# Side-chain changes in a nanobody against LAMTOR4

The site on late endosomal/lysosomal adaptor and MAPK and MTOR activator 4 (LAMTOR4, from Endopterygota) posed a twofold chemical problem: satisfying the polar backbone of an exposed strand while covering the largely nonpolar helix and loop beside it. All structures and outcomes were computed, so every statement about binding is a prediction from a modeled interface.

Target sequence: MLDLDKIENSTGYLVLNEEGAVLSSHGDLQNDEKTANIVFGLVSLVDTVDPAVFPKHGCQKIAIVFDEFSYTICQSNKKIYVVKRWTNGNGGDLIDIGS

Starting nanobody: EVQLVESGGGLVQPGGSLRLSCAASGRTIGGFLLAWYRQAPGKGRELVAGINPGGSTYYADSVKGRFTISRDNAKNTLYLQMNSLRPEDTAVYYCAAWRVSPDPPRDEIILRLLYWGQGTLVTVSS

Modelled complex:
Amino acid sequence: MLDLDKIENSTGYLVLNEEGAVLSSHGDLQNDEKTANIVFGLVSLVDTVDPAVFPKHGCQKIAIVFDEFSYTICQSNKKIYVVKRWTNGNGGDLIDIGS
Amino acid sequence: EVQLVESGGGLVQPGGSLRLSCAASGRTIGGFLLAWYRQAPGKGRELVAGINPGGSTYYADSVKGRFTISRDNAKNTLYLQMNSLRPEDTAVYYCAAWRVSPDPPRDEIILRLLYWGQGTLVTVSS
């Protein structure tokens, strides 16, 4: 299953229920309901973008990438796991977006 | 460099209509996932509508049947047609563009934000 300890460069996480409510939070995302709302909305939009590409057999992984950080999202066991990470390895390619 | 400029906001009476525009420059937007978000005073930002490169759309339950998202790739512009407006639709509306890429080695879908605009204000009141 999802192992939050395997996610390197993590600065925080959220666990949401299937309605988007925050069940648990840590680090940079401690009690961050605004981020939870934005992420939940994007996850909902991605779920309708290409349903043929997203098989529902297990954890569906989505990465949402901003200028200097990203969220890794996995849905499993009626929960949404959101991990915030710095985008350190790919920072050079962000010149077009946030240089 | 991609820039997105929202326009078309304003004051309108309940039951009225507005059409928001999001004009893109710098590169074509035909291959991107496009979305409208809104933020009412004192509330969190919420997804209103989205459209993928293939034309499939998503609407929040609160606007379904009243709002229509569309795009014109020749004009490089995203639209939101808002009909039957209600006071609770009052908000700043934001346009966003995302590149959607599959990542087969990690079995992961990557959404990369290209731009998150400054917004356009819609006020619905009598």

Numbering runs sequentially along each chain, not by an antibody scheme. Each mutant was made from and compared with the incumbent, the best design up to that point.

## 1. Position 109

With aspartate in place of Ile109 in CDR3, the nanobody ranked far lower. Isoleucine had rested against target Val53 and Phe54, its backbone hydrogen-bonded to target Lys61 and Ala63. The mutant could not be placed reliably, plausibly because a charge suited this nonpolar patch poorly.

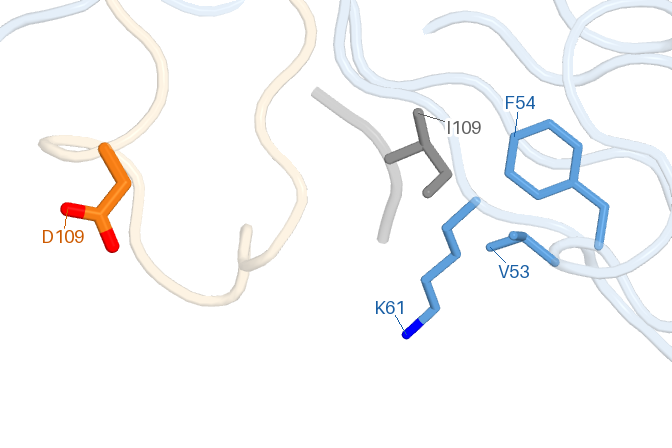
Aspartate (orange) in place of Ile109 (gray), overlaid on the earlier pose, with target Val53, Phe54 and Lys61 (blue). Only one of the repeated predictions is pictured each time, with dashes for its possible hydrogen bonds; some don't hold up in repeat predictions, and the text doesn't count them.

## 2. Positions 109 and 111

Methionine in place of Ile109 and tryptophan in place of Leu111, both in CDR3, were strongly disfavored by the calculation. Leu111 had touched target Val46 and Ile64 and paired with the backbone of target Ala63 and Val65. No dependable pose emerged; crowding was possible, but neither change was isolated.

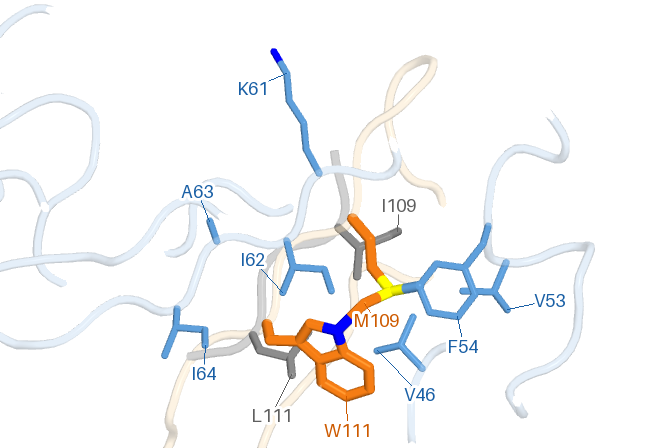
Methionine and tryptophan in place of Ile109 and Leu111, with target Val46, Phe54 and Ile64.

## 3. Position 109

Leucine in place of Ile109 scored below the incumbent. It kept the backbone bonds and target Phe54 but exchanged target Val53 for Val46 and Ile62, while binder Leu111 lost target Val46. Shape apparently mattered here as well as hydrophobicity.

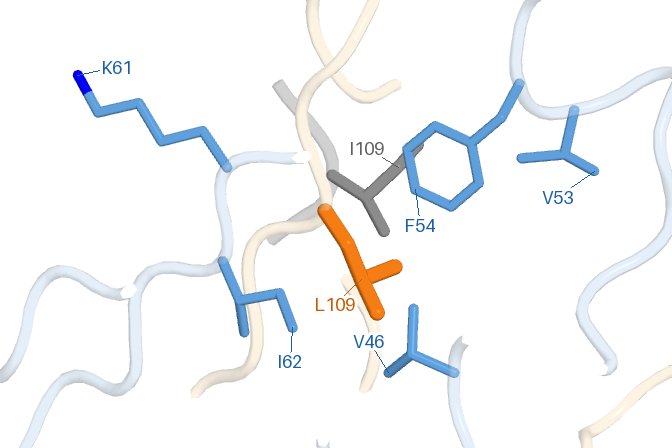
Leucine in place of Ile109, with target Val46, Val53, Phe54 and Ile62.

## 4. Position 111

The predicted effect of arginine in place of Leu111 was strongly negative. The pose became uncertain, probably because a long, charged side chain could not substitute for leucine against target Val46 and Ile64.

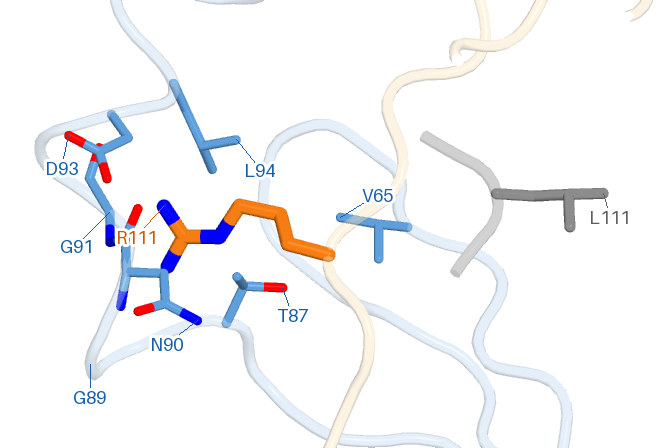
Arginine in place of Leu111, overlaid on the earlier pose, with target Val65, Asp93 and Leu94.

## 5. Position 111

A mutant with phenylalanine in place of Leu111 was predicted to bind more weakly. It retained leucine's contacts and added target Leu42 and Ile62, but binder Asn52 lost target Val49. Accommodating the ring may have disturbed the fit elsewhere.

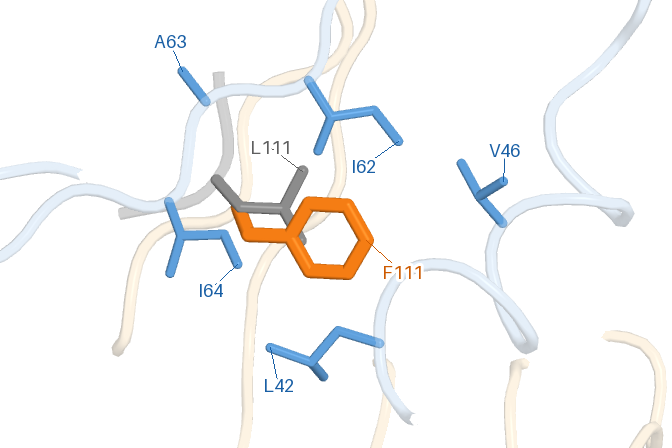
Phenylalanine in place of Leu111, with target Leu42, Val46, Ile62 and Ile64.

## 6. Position 113

Valine in place of Leu113 in CDR3 ranked lower. Leucine had lain against target Phe66 and formed a backbone hydrogen bond with target Val65. The mutant's placement was unreliable, so valine's shorter reach was only a possible cause.

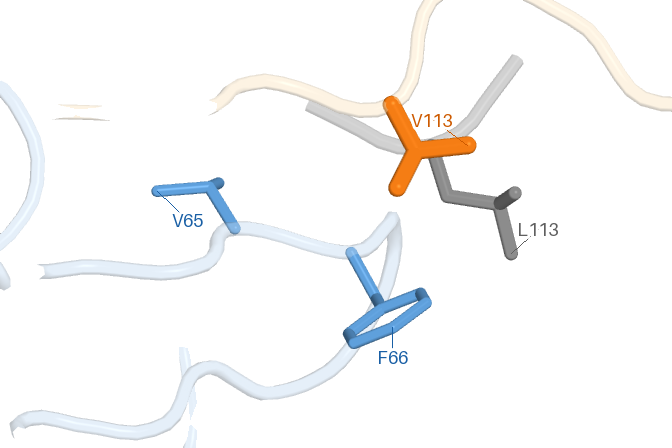
Valine in place of Leu113, with target Val65 and Phe66.

## 7. Position 98

Tyrosine in place of Trp98 in CDR3 ranked higher, and this mutant became the incumbent. Tryptophan had contacted target Leu42, Ile64 and Phe66; tyrosine kept only Leu42, while binder Pro102 gained target Phe54. The smaller ring perhaps let the loop settle better.

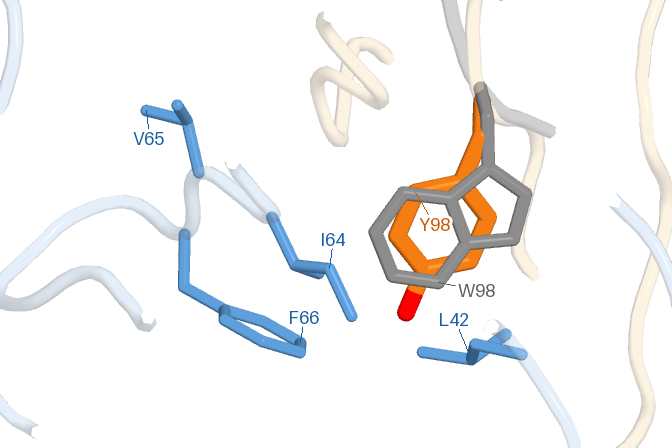
Tyrosine in place of Trp98, with target Leu42, Ile64 and Phe66.

## 8. Positions 101 and 111

Aspartate in place of Ser101 and glycine in place of Leu111, both in CDR3, scored far below the incumbent. Serine had only grazed target Phe54, whereas leucine had covered target Leu42, Val46 and Ile64. No trustworthy pose resulted. Losing that cover was a likely cause, although the aspartate could have contributed.

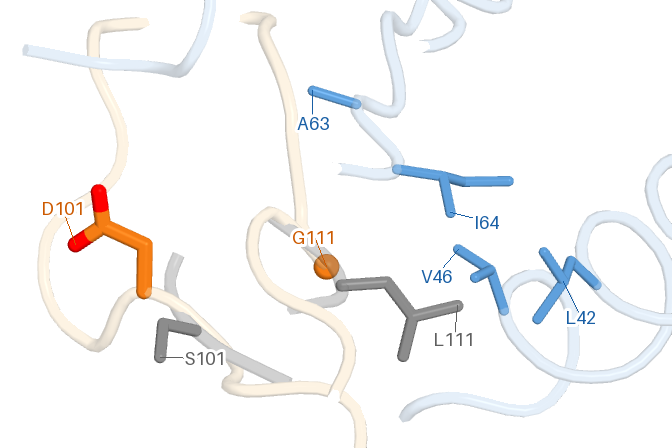
Aspartate and glycine in place of Ser101 and Leu111, with target Leu42, Val46 and Ile64.

## 9. Positions 50 and 58

In CDR2, methionine in place of Gly50 and glutamine in place of Tyr58 had a negative predicted effect. Methionine reached target Ile38, Gly41, Leu42 and Leu45, and glutamine added target Ser44 to tyrosine's contacts, but framework Leu47 lost target Gly41. Either added bulk or the missing ring could have been responsible.

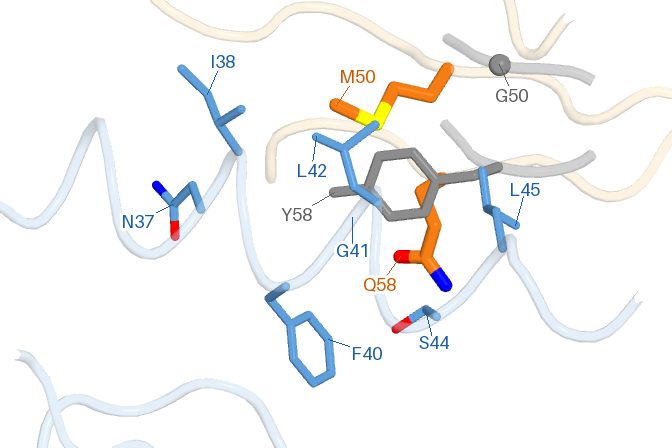
Methionine and glutamine in place of Gly50 and Tyr58, with target Ile38, Gly41, Ser44 and Leu45.

## 10. Position 51

With tryptophan in place of Ile51 in CDR2, the mutant was predicted to bind much more weakly. Both residues merely brushed target Leu45, and binder Leu111 lost target Leu42. The contacts did not explain so large a drop.

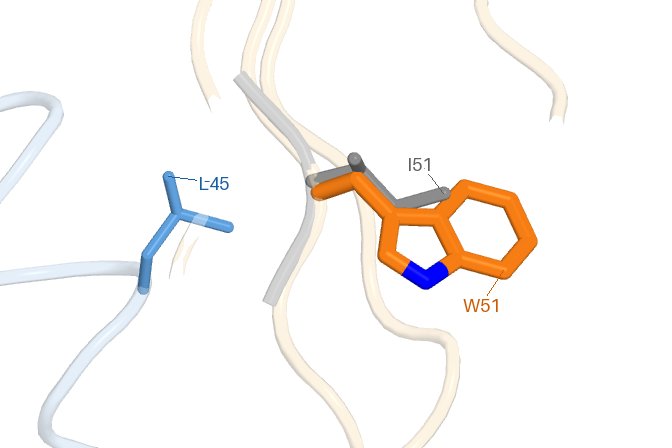
Tryptophan in place of Ile51, with target Leu45.

## 11. Position 102

Leucine in place of Pro102 in CDR3 ranked about level with the incumbent and was not retained. Both met target Phe54, suggesting that either nonpolar side chain sufficed.

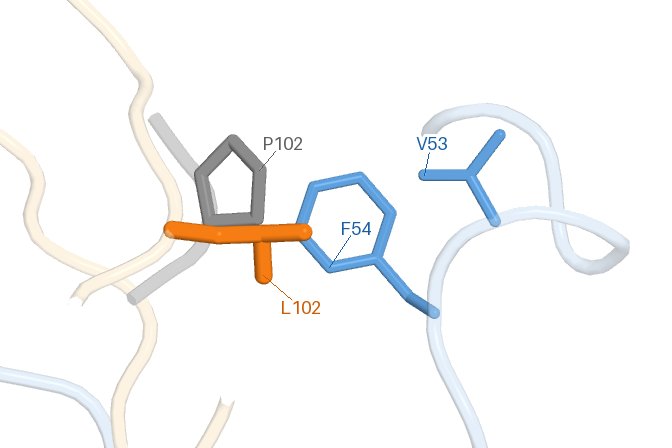
Leucine in place of Pro102, with target Val53 and Phe54.

## 12. Position 56

Threonine in place of Ser56 in CDR2 had an essentially neutral predicted effect, and the incumbent stood. A marginal contact with target Thr48 became firmer, perhaps offset by binder Pro102 losing target Phe54.

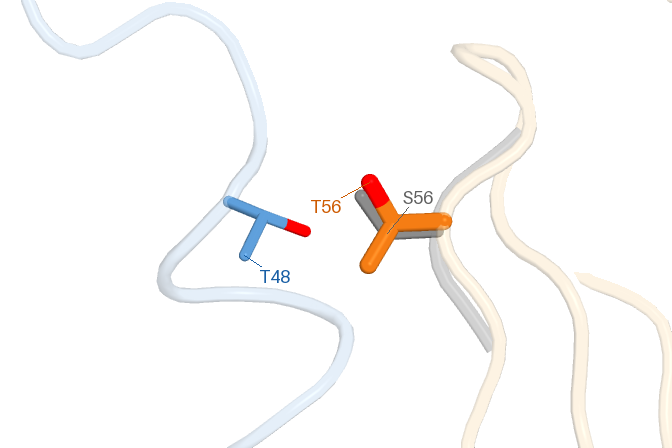
Threonine in place of Ser56, with target Thr48.

## 13. Position 100

Isoleucine in place of Val100 in CDR3 was favored by the calculation and carried forward. Valine had scarcely reached target Phe54; isoleucine engaged both it and target Val46, although binder Leu111 lost the latter. The extra carbon probably filled nonpolar space.

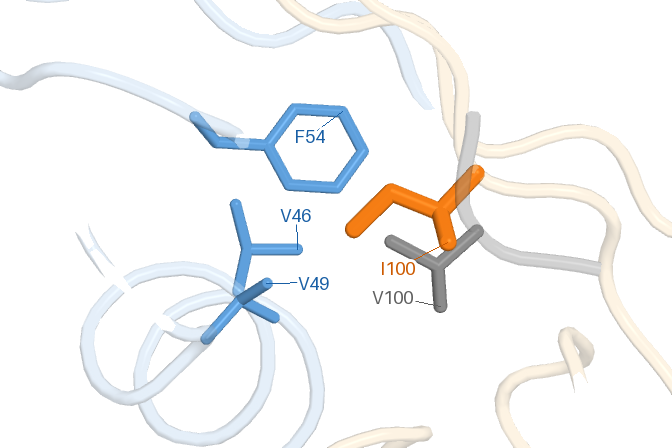
Isoleucine in place of Val100, with target Val46, Val49 and Phe54.

## 14. Positions 33 and 108

Isoleucine in place of Leu33 in CDR1, together with leucine in place of Glu108 in CDR3, scored above the incumbent and replaced it. Ile33 kept target Leu45 and added Val46; Leu108 kept target Lys61 and traded Ile62 for Leu94. Binder Ser56 gained a hydrogen bond to the target Thr48 backbone, and binder Pro102 and Pro104 reached target His57 and Cys59, respectively. Nonpolar packing may have improved, but neither change could be credited alone.

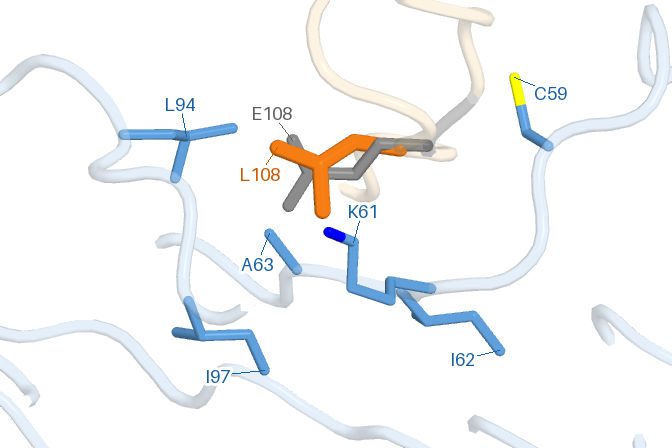
Leucine in place of Glu108, with target Lys61, Ile62 and Leu94.

## 15. Position 52

Glutamine in place of Asn52 in CDR2 ranked far lower. Asparagine had hydrogen-bonded to target Thr48 and the backbone of target Leu45. Glutamine bonded only to Thr48, including its backbone, where binder Ser56 lost its bond. The longer side chain seemingly misaligned this polar network.

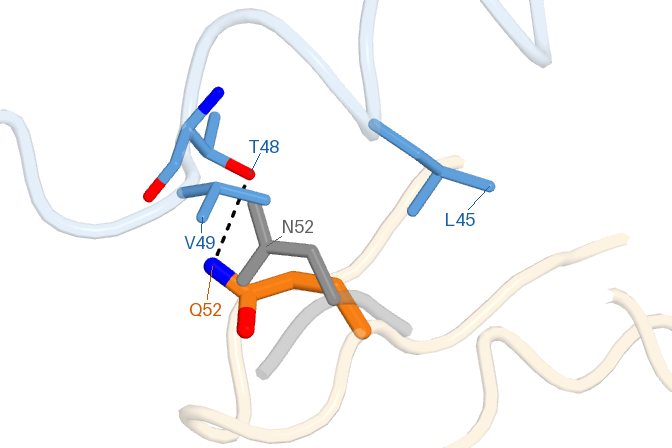
Glutamine in place of Asn52, with target Leu45, Thr48 and Val49.

## 16. Positions 101 and 102

For valine in place of Ser101 plus leucine in place of Pro102, the predicted effect was negative. Val101 made no lasting target contact, and Leu102 kept target Phe54 but not His57. Binder Ile33 and Ile100 both lost target Val46. Leucine alone had been neutral, but in an earlier incumbent, so the cause remained unresolved.

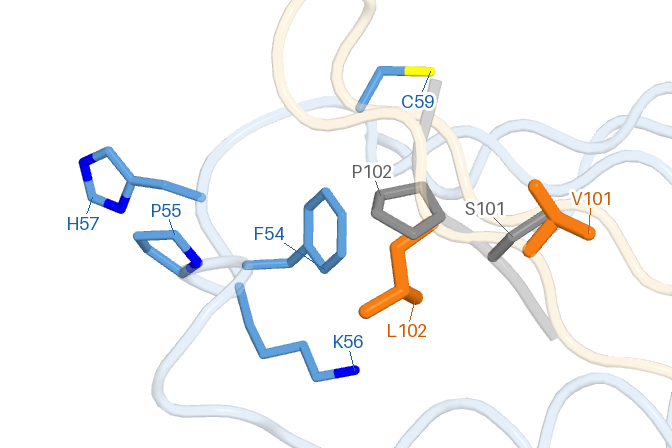
Valine and leucine in place of Ser101 and Pro102, with target Phe54 and His57.

## 17. Position 54

Isoleucine in place of Gly54 in CDR2 was disfavored by the calculation. Glycine had skimmed target Val53, whereas isoleucine leaned on target Val49. Binder Ser56, Pro102 and Pro104 lost their links to target Thr48, His57 and Cys59, possibly because the added bulk shifted the loops.

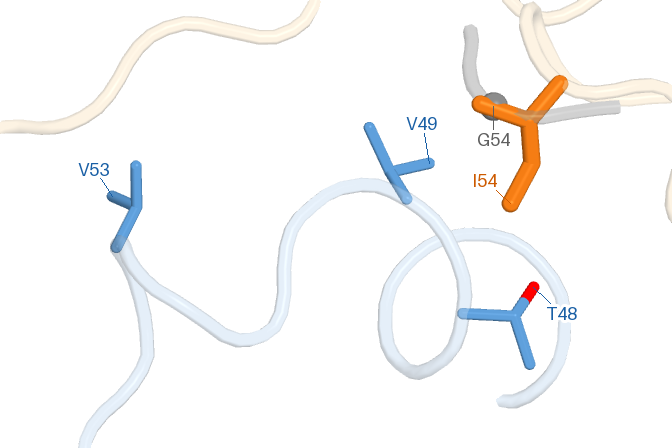
Isoleucine in place of Gly54, with target Thr48, Val49 and Val53.

## 18. Position 50

With valine in place of Gly50 in CDR2, the mutant scored below the incumbent. Valine pressed on target Leu45, which glycine had hardly touched, but binder Ile33 lost target Leu45 and Val46, and framework Leu47 lost target Gly41. As in the methionine-containing mutant, a side chain here may have held its neighbors off the helix.

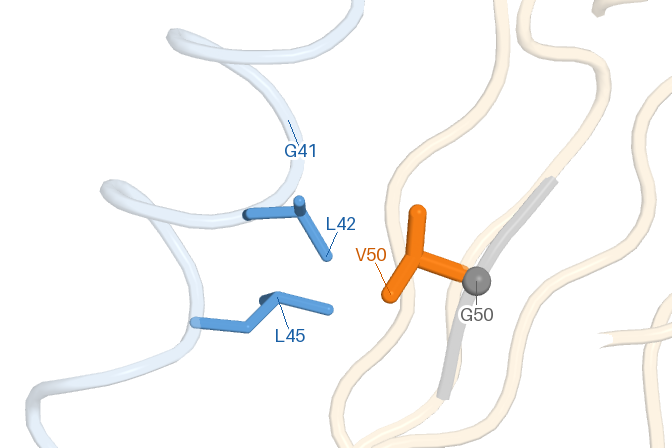
Valine in place of Gly50, the old binder overlaid on the new pose, with target Gly41, Leu42 and Leu45.

## Final design and target preferences

Mutant 14 was the best overall and ranked far higher than the start, with a confidently modeled interface. It carried isoleucine in place of Leu33, tyrosine in place of Trp98, isoleucine in place of Val100 and leucine in place of Glu108.

Final nanobody: EVQLVESGGGLVQPGGSLRLSCAASGRTIGGFILAWYRQAPGKGRELVAGINPGGSTYYADSVKGRFTISRDNAKNTLYLQMNSLRPEDTAVYYCAAYRISPDPPRDLIILRLLYWGQGTLVTVSS

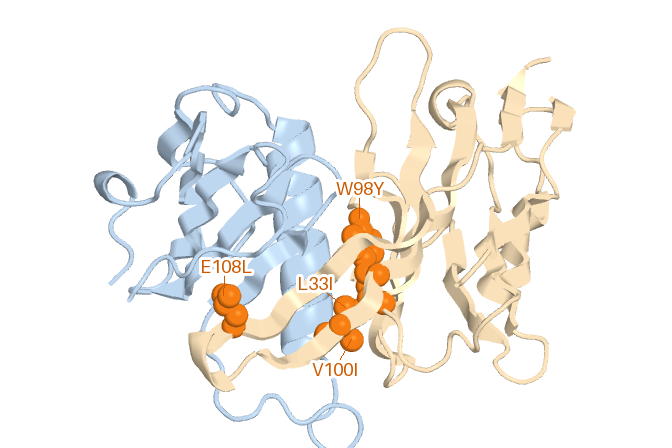
The final complex, with the target pale blue, the binder pale orange and side chains that differ from the start as orange spheres.

The predictions favored a CDR3 that paired its backbone with target Lys61, Ala63 and Val65 through binder Ile109, Leu111 and Leu113. Their aliphatic side chains covered target Phe54, Ile64 and Phe66, respectively, and every mutant altering them ranked lower. Nearby, the calculation preferred the binder's smaller aromatic Tyr98 and longer aliphatic Ile100, with Ile33 and Leu108 supported only as a pair.

Along the target helix, the predictions favored the short amide of binder Asn52 for hydrogen bonding, with glycine retained at binder positions 50 and 54. They argued against charge at 109 or 111, a longer amide at 52 and bulky rings at 51 or 111. New contacts alone were no assurance of tighter predicted binding, particularly when neighboring residues lost theirs.